# Mutational analysis of a nanobody against a bacterial monooxygenase

The target was the antibiotic biosynthesis monooxygenase of *Pseudomonas alcaligenes*.

Target sequence: MPQAIVGLVSCQAMRNQAATLEQRLVELQQRILTDAACQGCELLRQGEVWQLRGLWVSRQALEANLRLPHLQEMLGRLLGEGLVQRLELYQEASGFSRSSGG

Starting nanobody, numbered sequentially along the chain: QVQLVESGGGLVQAGASLRLSCAASGSLVSDRGISYGWYRQAPGKQRELVAAIDLESGSTNYADSVKGRFTISRDRAKNMVYLQMNSLKPEDTAVYYCNFAHVTPTYLYWSWGQGTQVTVSS

All structures, and all gains and losses in binding, were computed rather than measured.

## 1. L108F and Y109P

Versus the starting design, the CDR3 mutant L108F/Y109P was predicted to bind far worse. L108 had packed against target L87 and L89 and formed a backbone hydrogen bond with L89, while Y109 had rested on target E88. The mutant could not be placed reliably. Proline may have distorted the backbone, but the mutations were not separated.

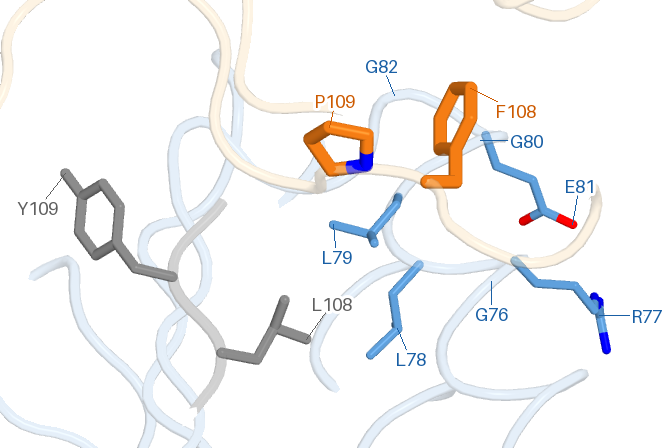
L108F and Y109P overlaid on the earlier pose near target G76 to G82, with old side chains gray, new ones orange and target residues blue. The close-ups each come from a single predicted structure, whose polar contacts are dashed; the text follows the consensus of the predictions, so the two can differ.

## 2. Y109Q

With Y109Q alone, binding was expected to be much poorer. No dependable binding mode emerged, suggesting that flexible glutamine could not replace the aromatic ring lying against target E88. The starting sequence remained the working design.

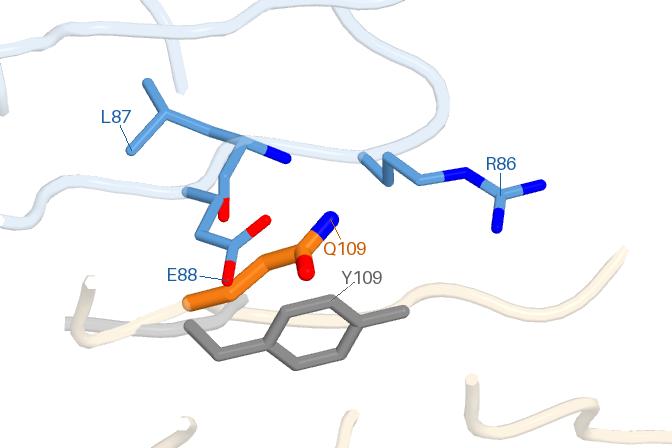
Y109Q overlaid on the earlier pose beside target R86, L87 and E88.

## 3. S111V

When S111V was applied to CDR3, predicted binding went up. Valine packed against target R86, as serine had, and binder Q1 gained contact with the same arginine. Valine favors an extended backbone and may also have better suited the nonpolar stem of R86. This mutant became the working design.

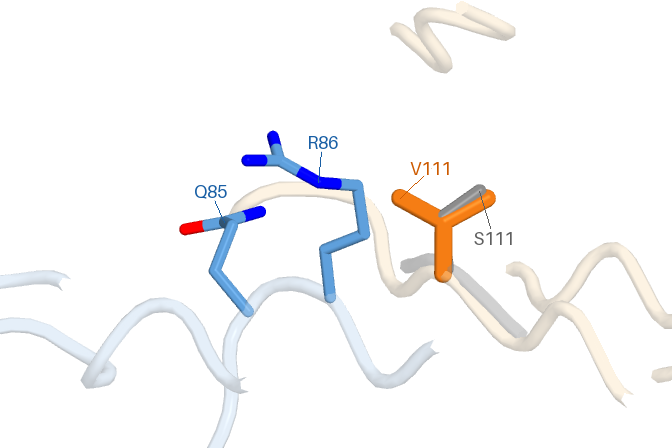
S111V beside target Q85 and R86.

## 4. A101R and W110A

Carrying A101R and W110A in CDR3, the binder improved in modelled binding. Position 110 lost its packing against target L79 but kept its backbone hydrogen bond with target L87. A101 had made no stable contact, and R101 only grazed L79. The backbone of binder V2 gained a hydrogen bond to target R86, while binder Q1 and W112 left target R86 and M14, respectively. These contacts did not clearly explain the gain. Both mutations were carried forward.

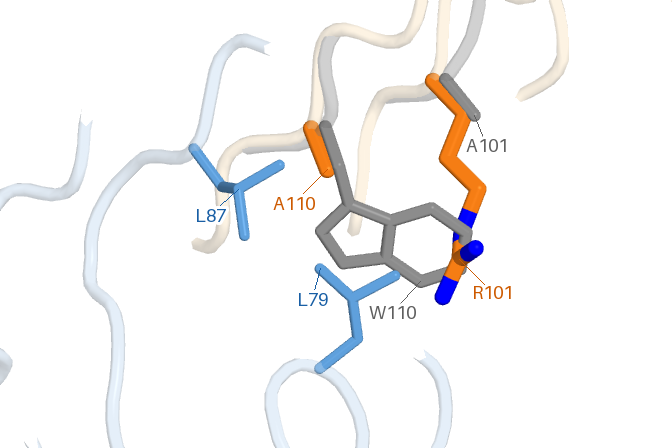
W110A and A101R near target L79 and L87.

## 5. T106Y and V111I

The predicted grip of the CDR3 mutant T106Y/V111I was looser than before. Tyrosine kept threonine's contact with target E63 and also reached target R59. Isoleucine still lay against target R86, but binder V2 lost its hydrogen bond there, possibly through crowding by the larger side chain.

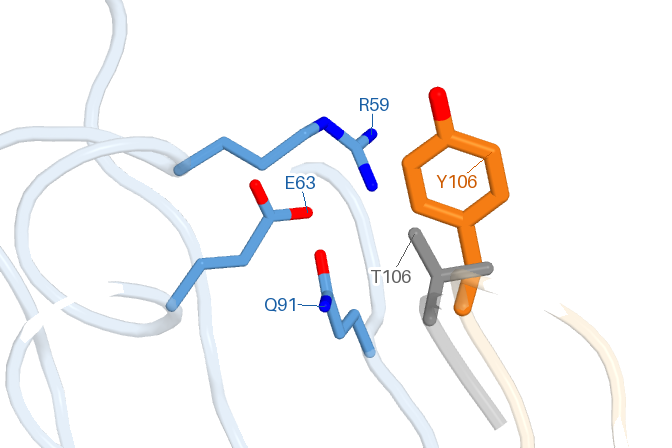
T106Y with target R59, E63 and Q91.

## 6. T106I and L108W

On this prediction, T106I with L108W made binding weaker. Position 106 stayed against target E63. W108 kept the backbone bond with target L89 but exchanged leucine's packing on target L87 for L75, L79 and L89. Binder A110 and W112 also gained contact with target L79 and M14, respectively. Broader hydrophobic contact thus brought no net benefit, and the cause of the decline was unclear.

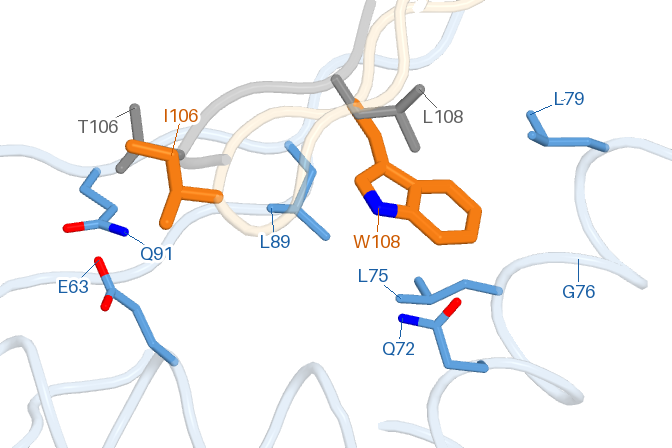
L108W and T106I with target E63, L75, L79 and L89.

## 7. T106L and V111I

Versus the working design, T106L with V111I was computed to bind worse. Leucine added target R59 and Q91 to the existing E63 contact. I111 remained on target R86, which lost its hydrogen bonds with binder V2 and Y109. Both V111I mutants had now lost the V2 bond, hinting that isoleucine disturbed this site, although it was not tested alone.

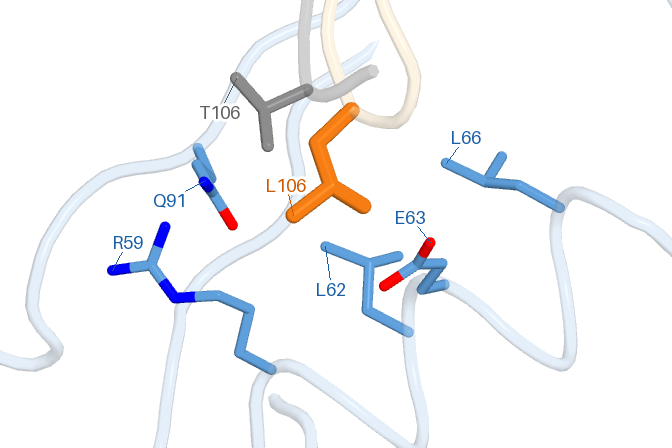
T106L with target R59, E63 and Q91.

## 8. Y107T

With Y107T in CDR3, binding was expected to be far poorer. Tyrosine had packed against target E88 and Y90 and hydrogen-bonded to E88, whereas the mutant yielded no trustworthy complex. Threonine retained a hydroxyl but probably lacked the reach and flat surface to serve these residues.

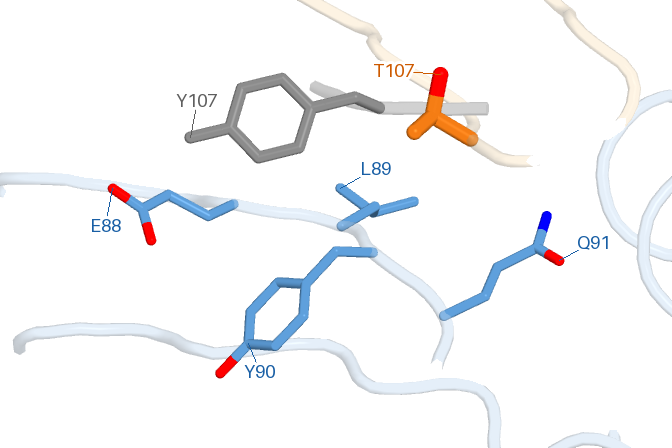
Y107T beside target E88 to Q91.

## 9. R101I

When R101I was introduced, predicted binding went down sharply. The mutant's position on the target was uncertain. Since arginine had only brushed target L79, direct contacts did not account for the loss; an effect on CDR3 conformation was one possibility.

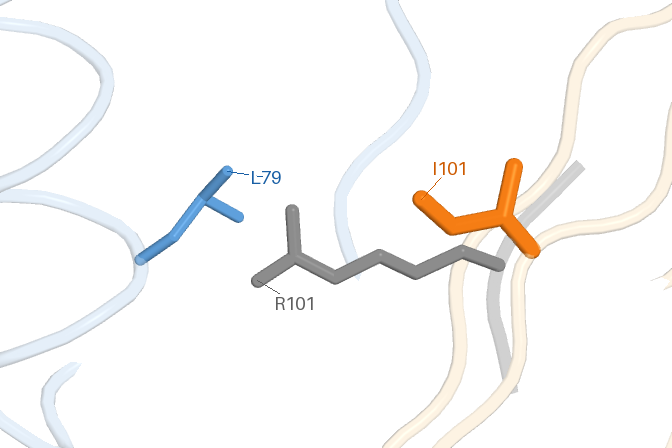
R101I overlaid on the earlier pose near target L79.

## 10. Y107P and A110L

Carrying Y107P and A110L, the binder was severely impaired in modelled binding. Without a reliable structure, the fate of the backbone bond between position 110 and target L87 was unknown. Proline removed the ring and hydroxyl that had engaged target E88 and Y90, which Y107T suggested could be damaging enough.

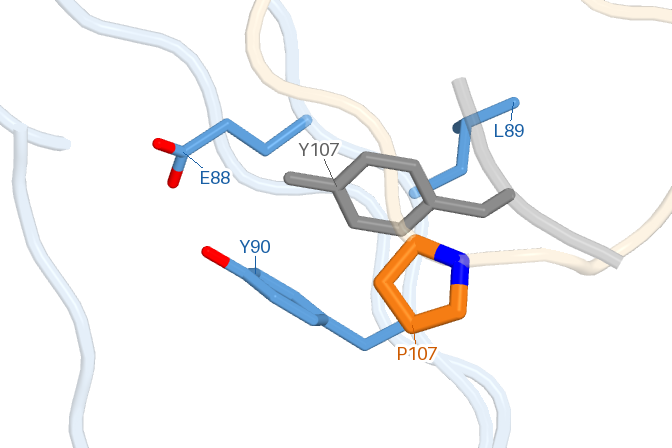
Y107P beside target E88, L89 and Y90.

## 11. S30G and T106G

The computed grip of the S30G/T106G mutant was tighter than before. Position 30, in CDR1, made no lasting target contact in either form. G106 traded threonine's packing on target E63 for a backbone hydrogen bond to target Q91, and binder W112 shifted its contact from target L79 to M14. Glycine's flexibility may have eased the loop's approach, but neither mutation could be credited alone. Both entered the working design.

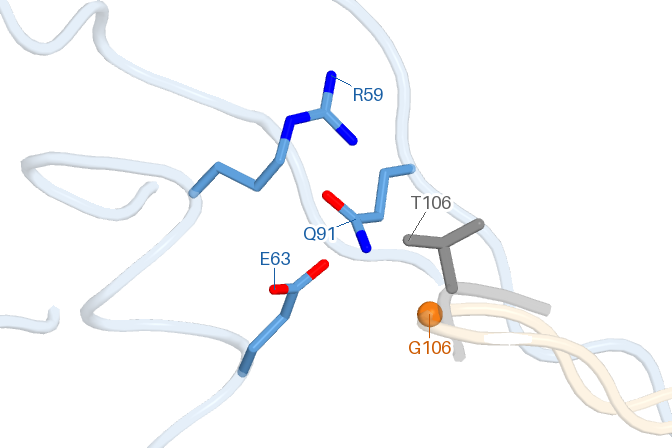
T106G with target R59, E63 and Q91.

## 12. A110L

On this prediction, A110L made binding stronger. Leucine kept alanine's backbone bond with target L87 and added packing against target L79 and L87, plausibly filling a hydrophobic patch. The binder framework also engaged: Q41 hydrogen-bonded to the backbone of target E81, Q46 touched target G80, and R47 formed a backbone bond with G80, although W112 left target M14. The result pointed to proline as the likelier liability in mutant 10. A110L was retained.

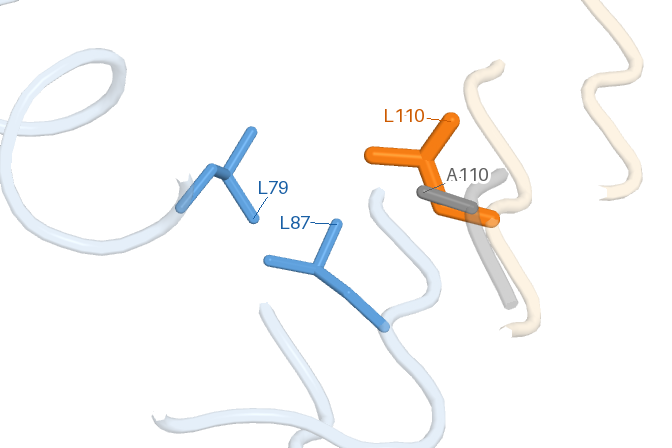
A110L with target L79 and L87.

## 13. G106Y and Y107K

Versus the new working design, G106Y with Y107K was predicted to bind worse. Glycine had by now only skimmed target L89 to Q91, whereas Y106 packed against target R59 and Q91 and formed a backbone bond with Q91. K107 kept the packing on target E88 and Y90, with a salt bridge to E88 replacing tyrosine's hydrogen bond. Binder L108 moved from target L87 to L89. Charge pairing may have been a poor substitute for the ring, though either mutation could have been responsible.

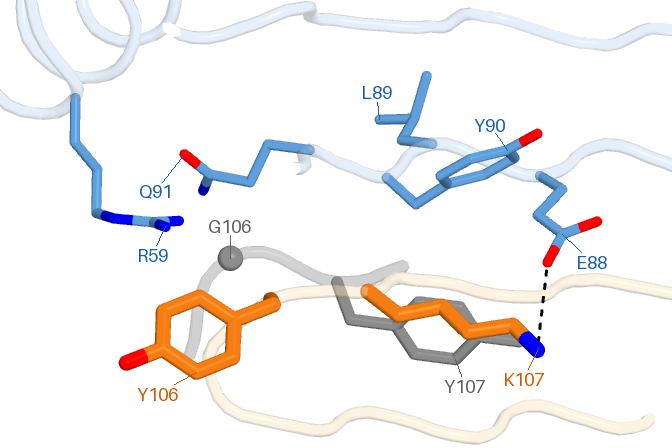
Y107K and G106Y with target R59, E88, Y90 and Q91.

## 14. Y109R

With Y109R, binding was expected to be much poorer. Tyrosine had packed against target R86 and E88 and hydrogen-bonded to R86; arginine made only glancing contact with target L87 and E88. Binder L108 gained contact with target L89, but Q41 lost its bond to target E81. Loss of the ring, perhaps compounded by repulsion from R86, was a plausible cause.

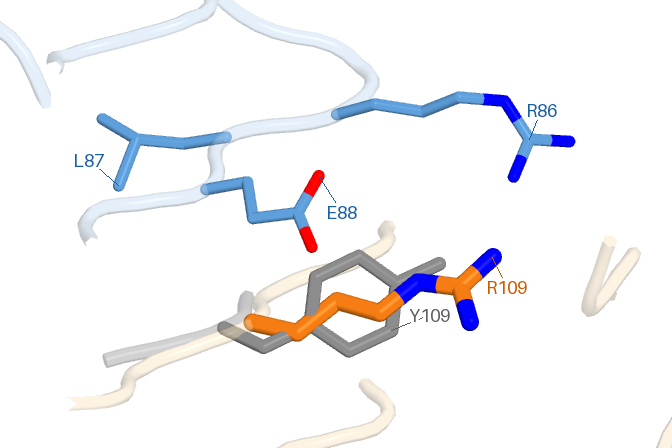
Y109R beside target R86, L87 and E88.

## 15. Y107F

When Y107F was applied, modelled binding went down. Phenylalanine stayed against target E88 but lost the hydrogen bond to it and the packing on target Y90. Binder Q1 also lost its bond to target R86. Because only the hydroxyl had been removed, that group appeared to help anchor the ring.

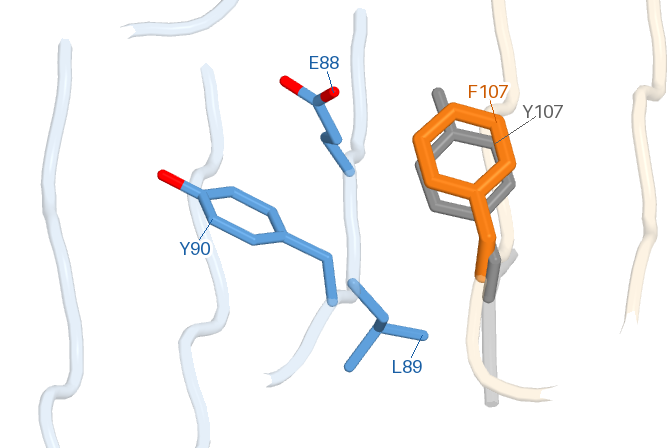
Y107F beside target E88, L89 and Y90.

## 16. G106K and Y107M

Carrying G106K and Y107M, the binder was greatly impaired in predicted binding. K106 formed a backbone bond with target Q91, which glycine had only skimmed. M107 preserved packing on target E88 and Y90 without the hydrogen bond. Binder L108 shifted from target L87 to L89, and Y109 stopped packing on target R86. The result again fitted a preference for tyrosine at 107, although lysine's share was unresolved.

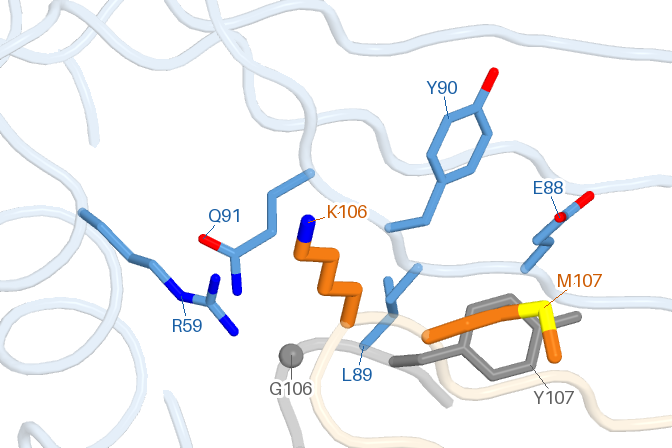
Y107M and G106K with target R59, E88, Y90 and Q91.

## 17. L108F and V111S

The modelled grip of the L108F/V111S mutant was far looser than before. F108 kept leucine's contacts with target L87 and L89 and added L79, but serine scarcely reached target R86, where valine had packed. Binder V2, Q41 and Q46 lost their contacts with target R86, E81 and G80, respectively, although W112 gained interactions with target M14 and Q85. Reversing the favorable S111V mutation probably contributed.

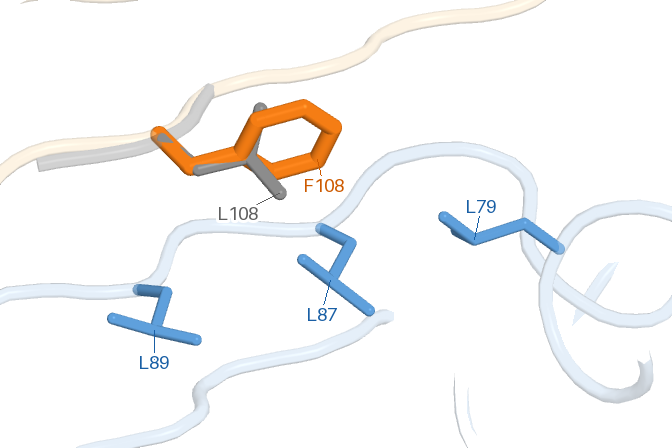
L108F with target L79, L87 and L89.

## 18. L110D

On this prediction, L110D made binding much weaker. No credible arrangement of the complex was found. Leucine had lain against target L79 and L87, where aspartate would presumably have had to shed water without a compensating charge.

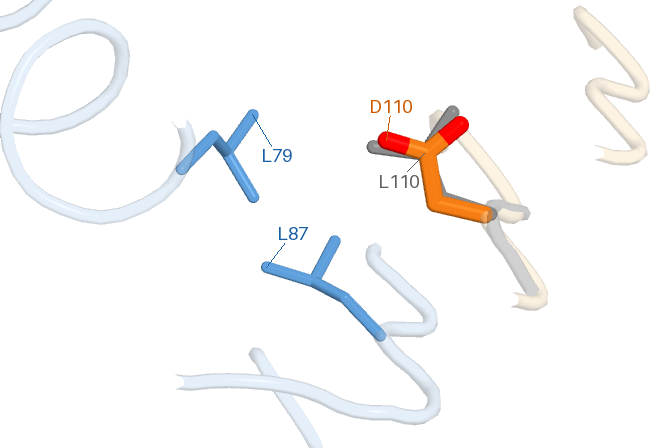
L110D overlaid on the earlier pose near target L79 and L87.

## 19. Y109H

Versus the working design, Y109H was computed to bind worse. Histidine stayed against target E88 but lost tyrosine's packing and hydrogen bond with target R86. Binder W112 exchanged packing on target L79 for Q85. The penalty was milder than with arginine, suggesting that a smaller aromatic ring performed part of tyrosine's role.

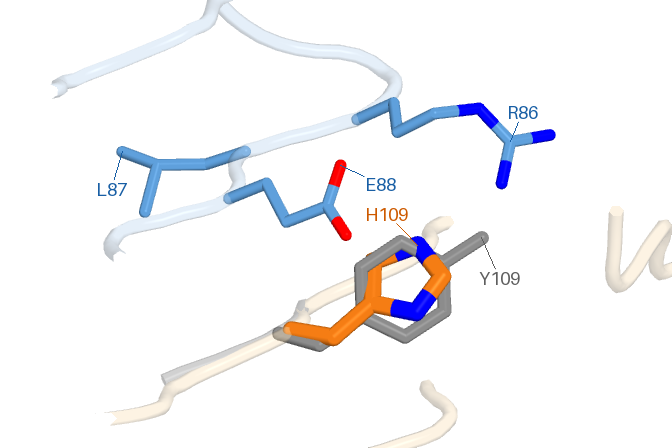
Y109H beside target R86, L87 and E88.

## The final design and the target's preferences

The best design was mutant 12, which carried S30G, A101R, T106G, W110L and S111V and was predicted to bind far better than the starting nanobody.

Final sequence: QVQLVESGGGLVQAGASLRLSCAASGSLVGDRGISYGWYRQAPGKQRELVAAIDLESGSTNYADSVKGRFTISRDRAKNMVYLQMNSLKPEDTAVYYCNFRHVTPGYLYLVWGQGTQVTVSS

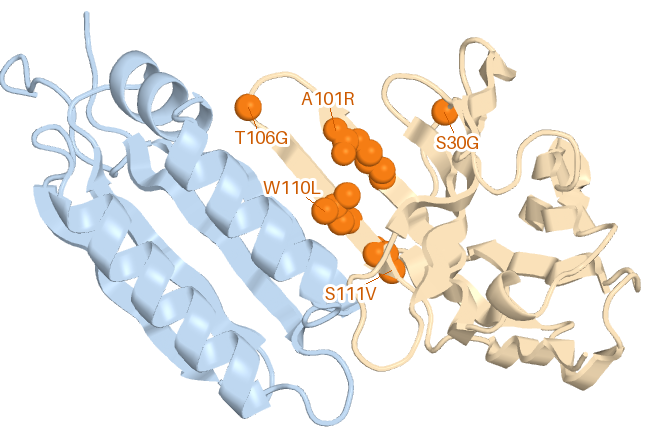
The final complex, with the target pale blue, the binder pale orange and side chains that differ from the start as orange spheres.

Binder residues 107 to 112 carried the modelled interface. The backbones of L108, L110 and W112 paired with target strand residues L89, L87 and Q85, supported by framework contacts at target M14, G80 to G82, and R86.

The predictions favored tyrosine at binder positions 107 and 109, supplying rings and hydroxyls to target R86, E88 and Y90, and compact valine at 111 against R86. They favored leucine at 108 and 110, on the hydrophobic surface around target L87 and L79. Arginine was preferred to isoleucine at binder position 101 for unclear reasons, and glycines at 30 and 106 were supported only as a pair. The predictions argued against replacing either tyrosine or placing aspartate at 110. With less certainty, because the mutations came in pairs, they also disfavored proline within the paired segment, aromatic residues at 108, isoleucine at 111 and bulky side chains at 106, even where these added contacts.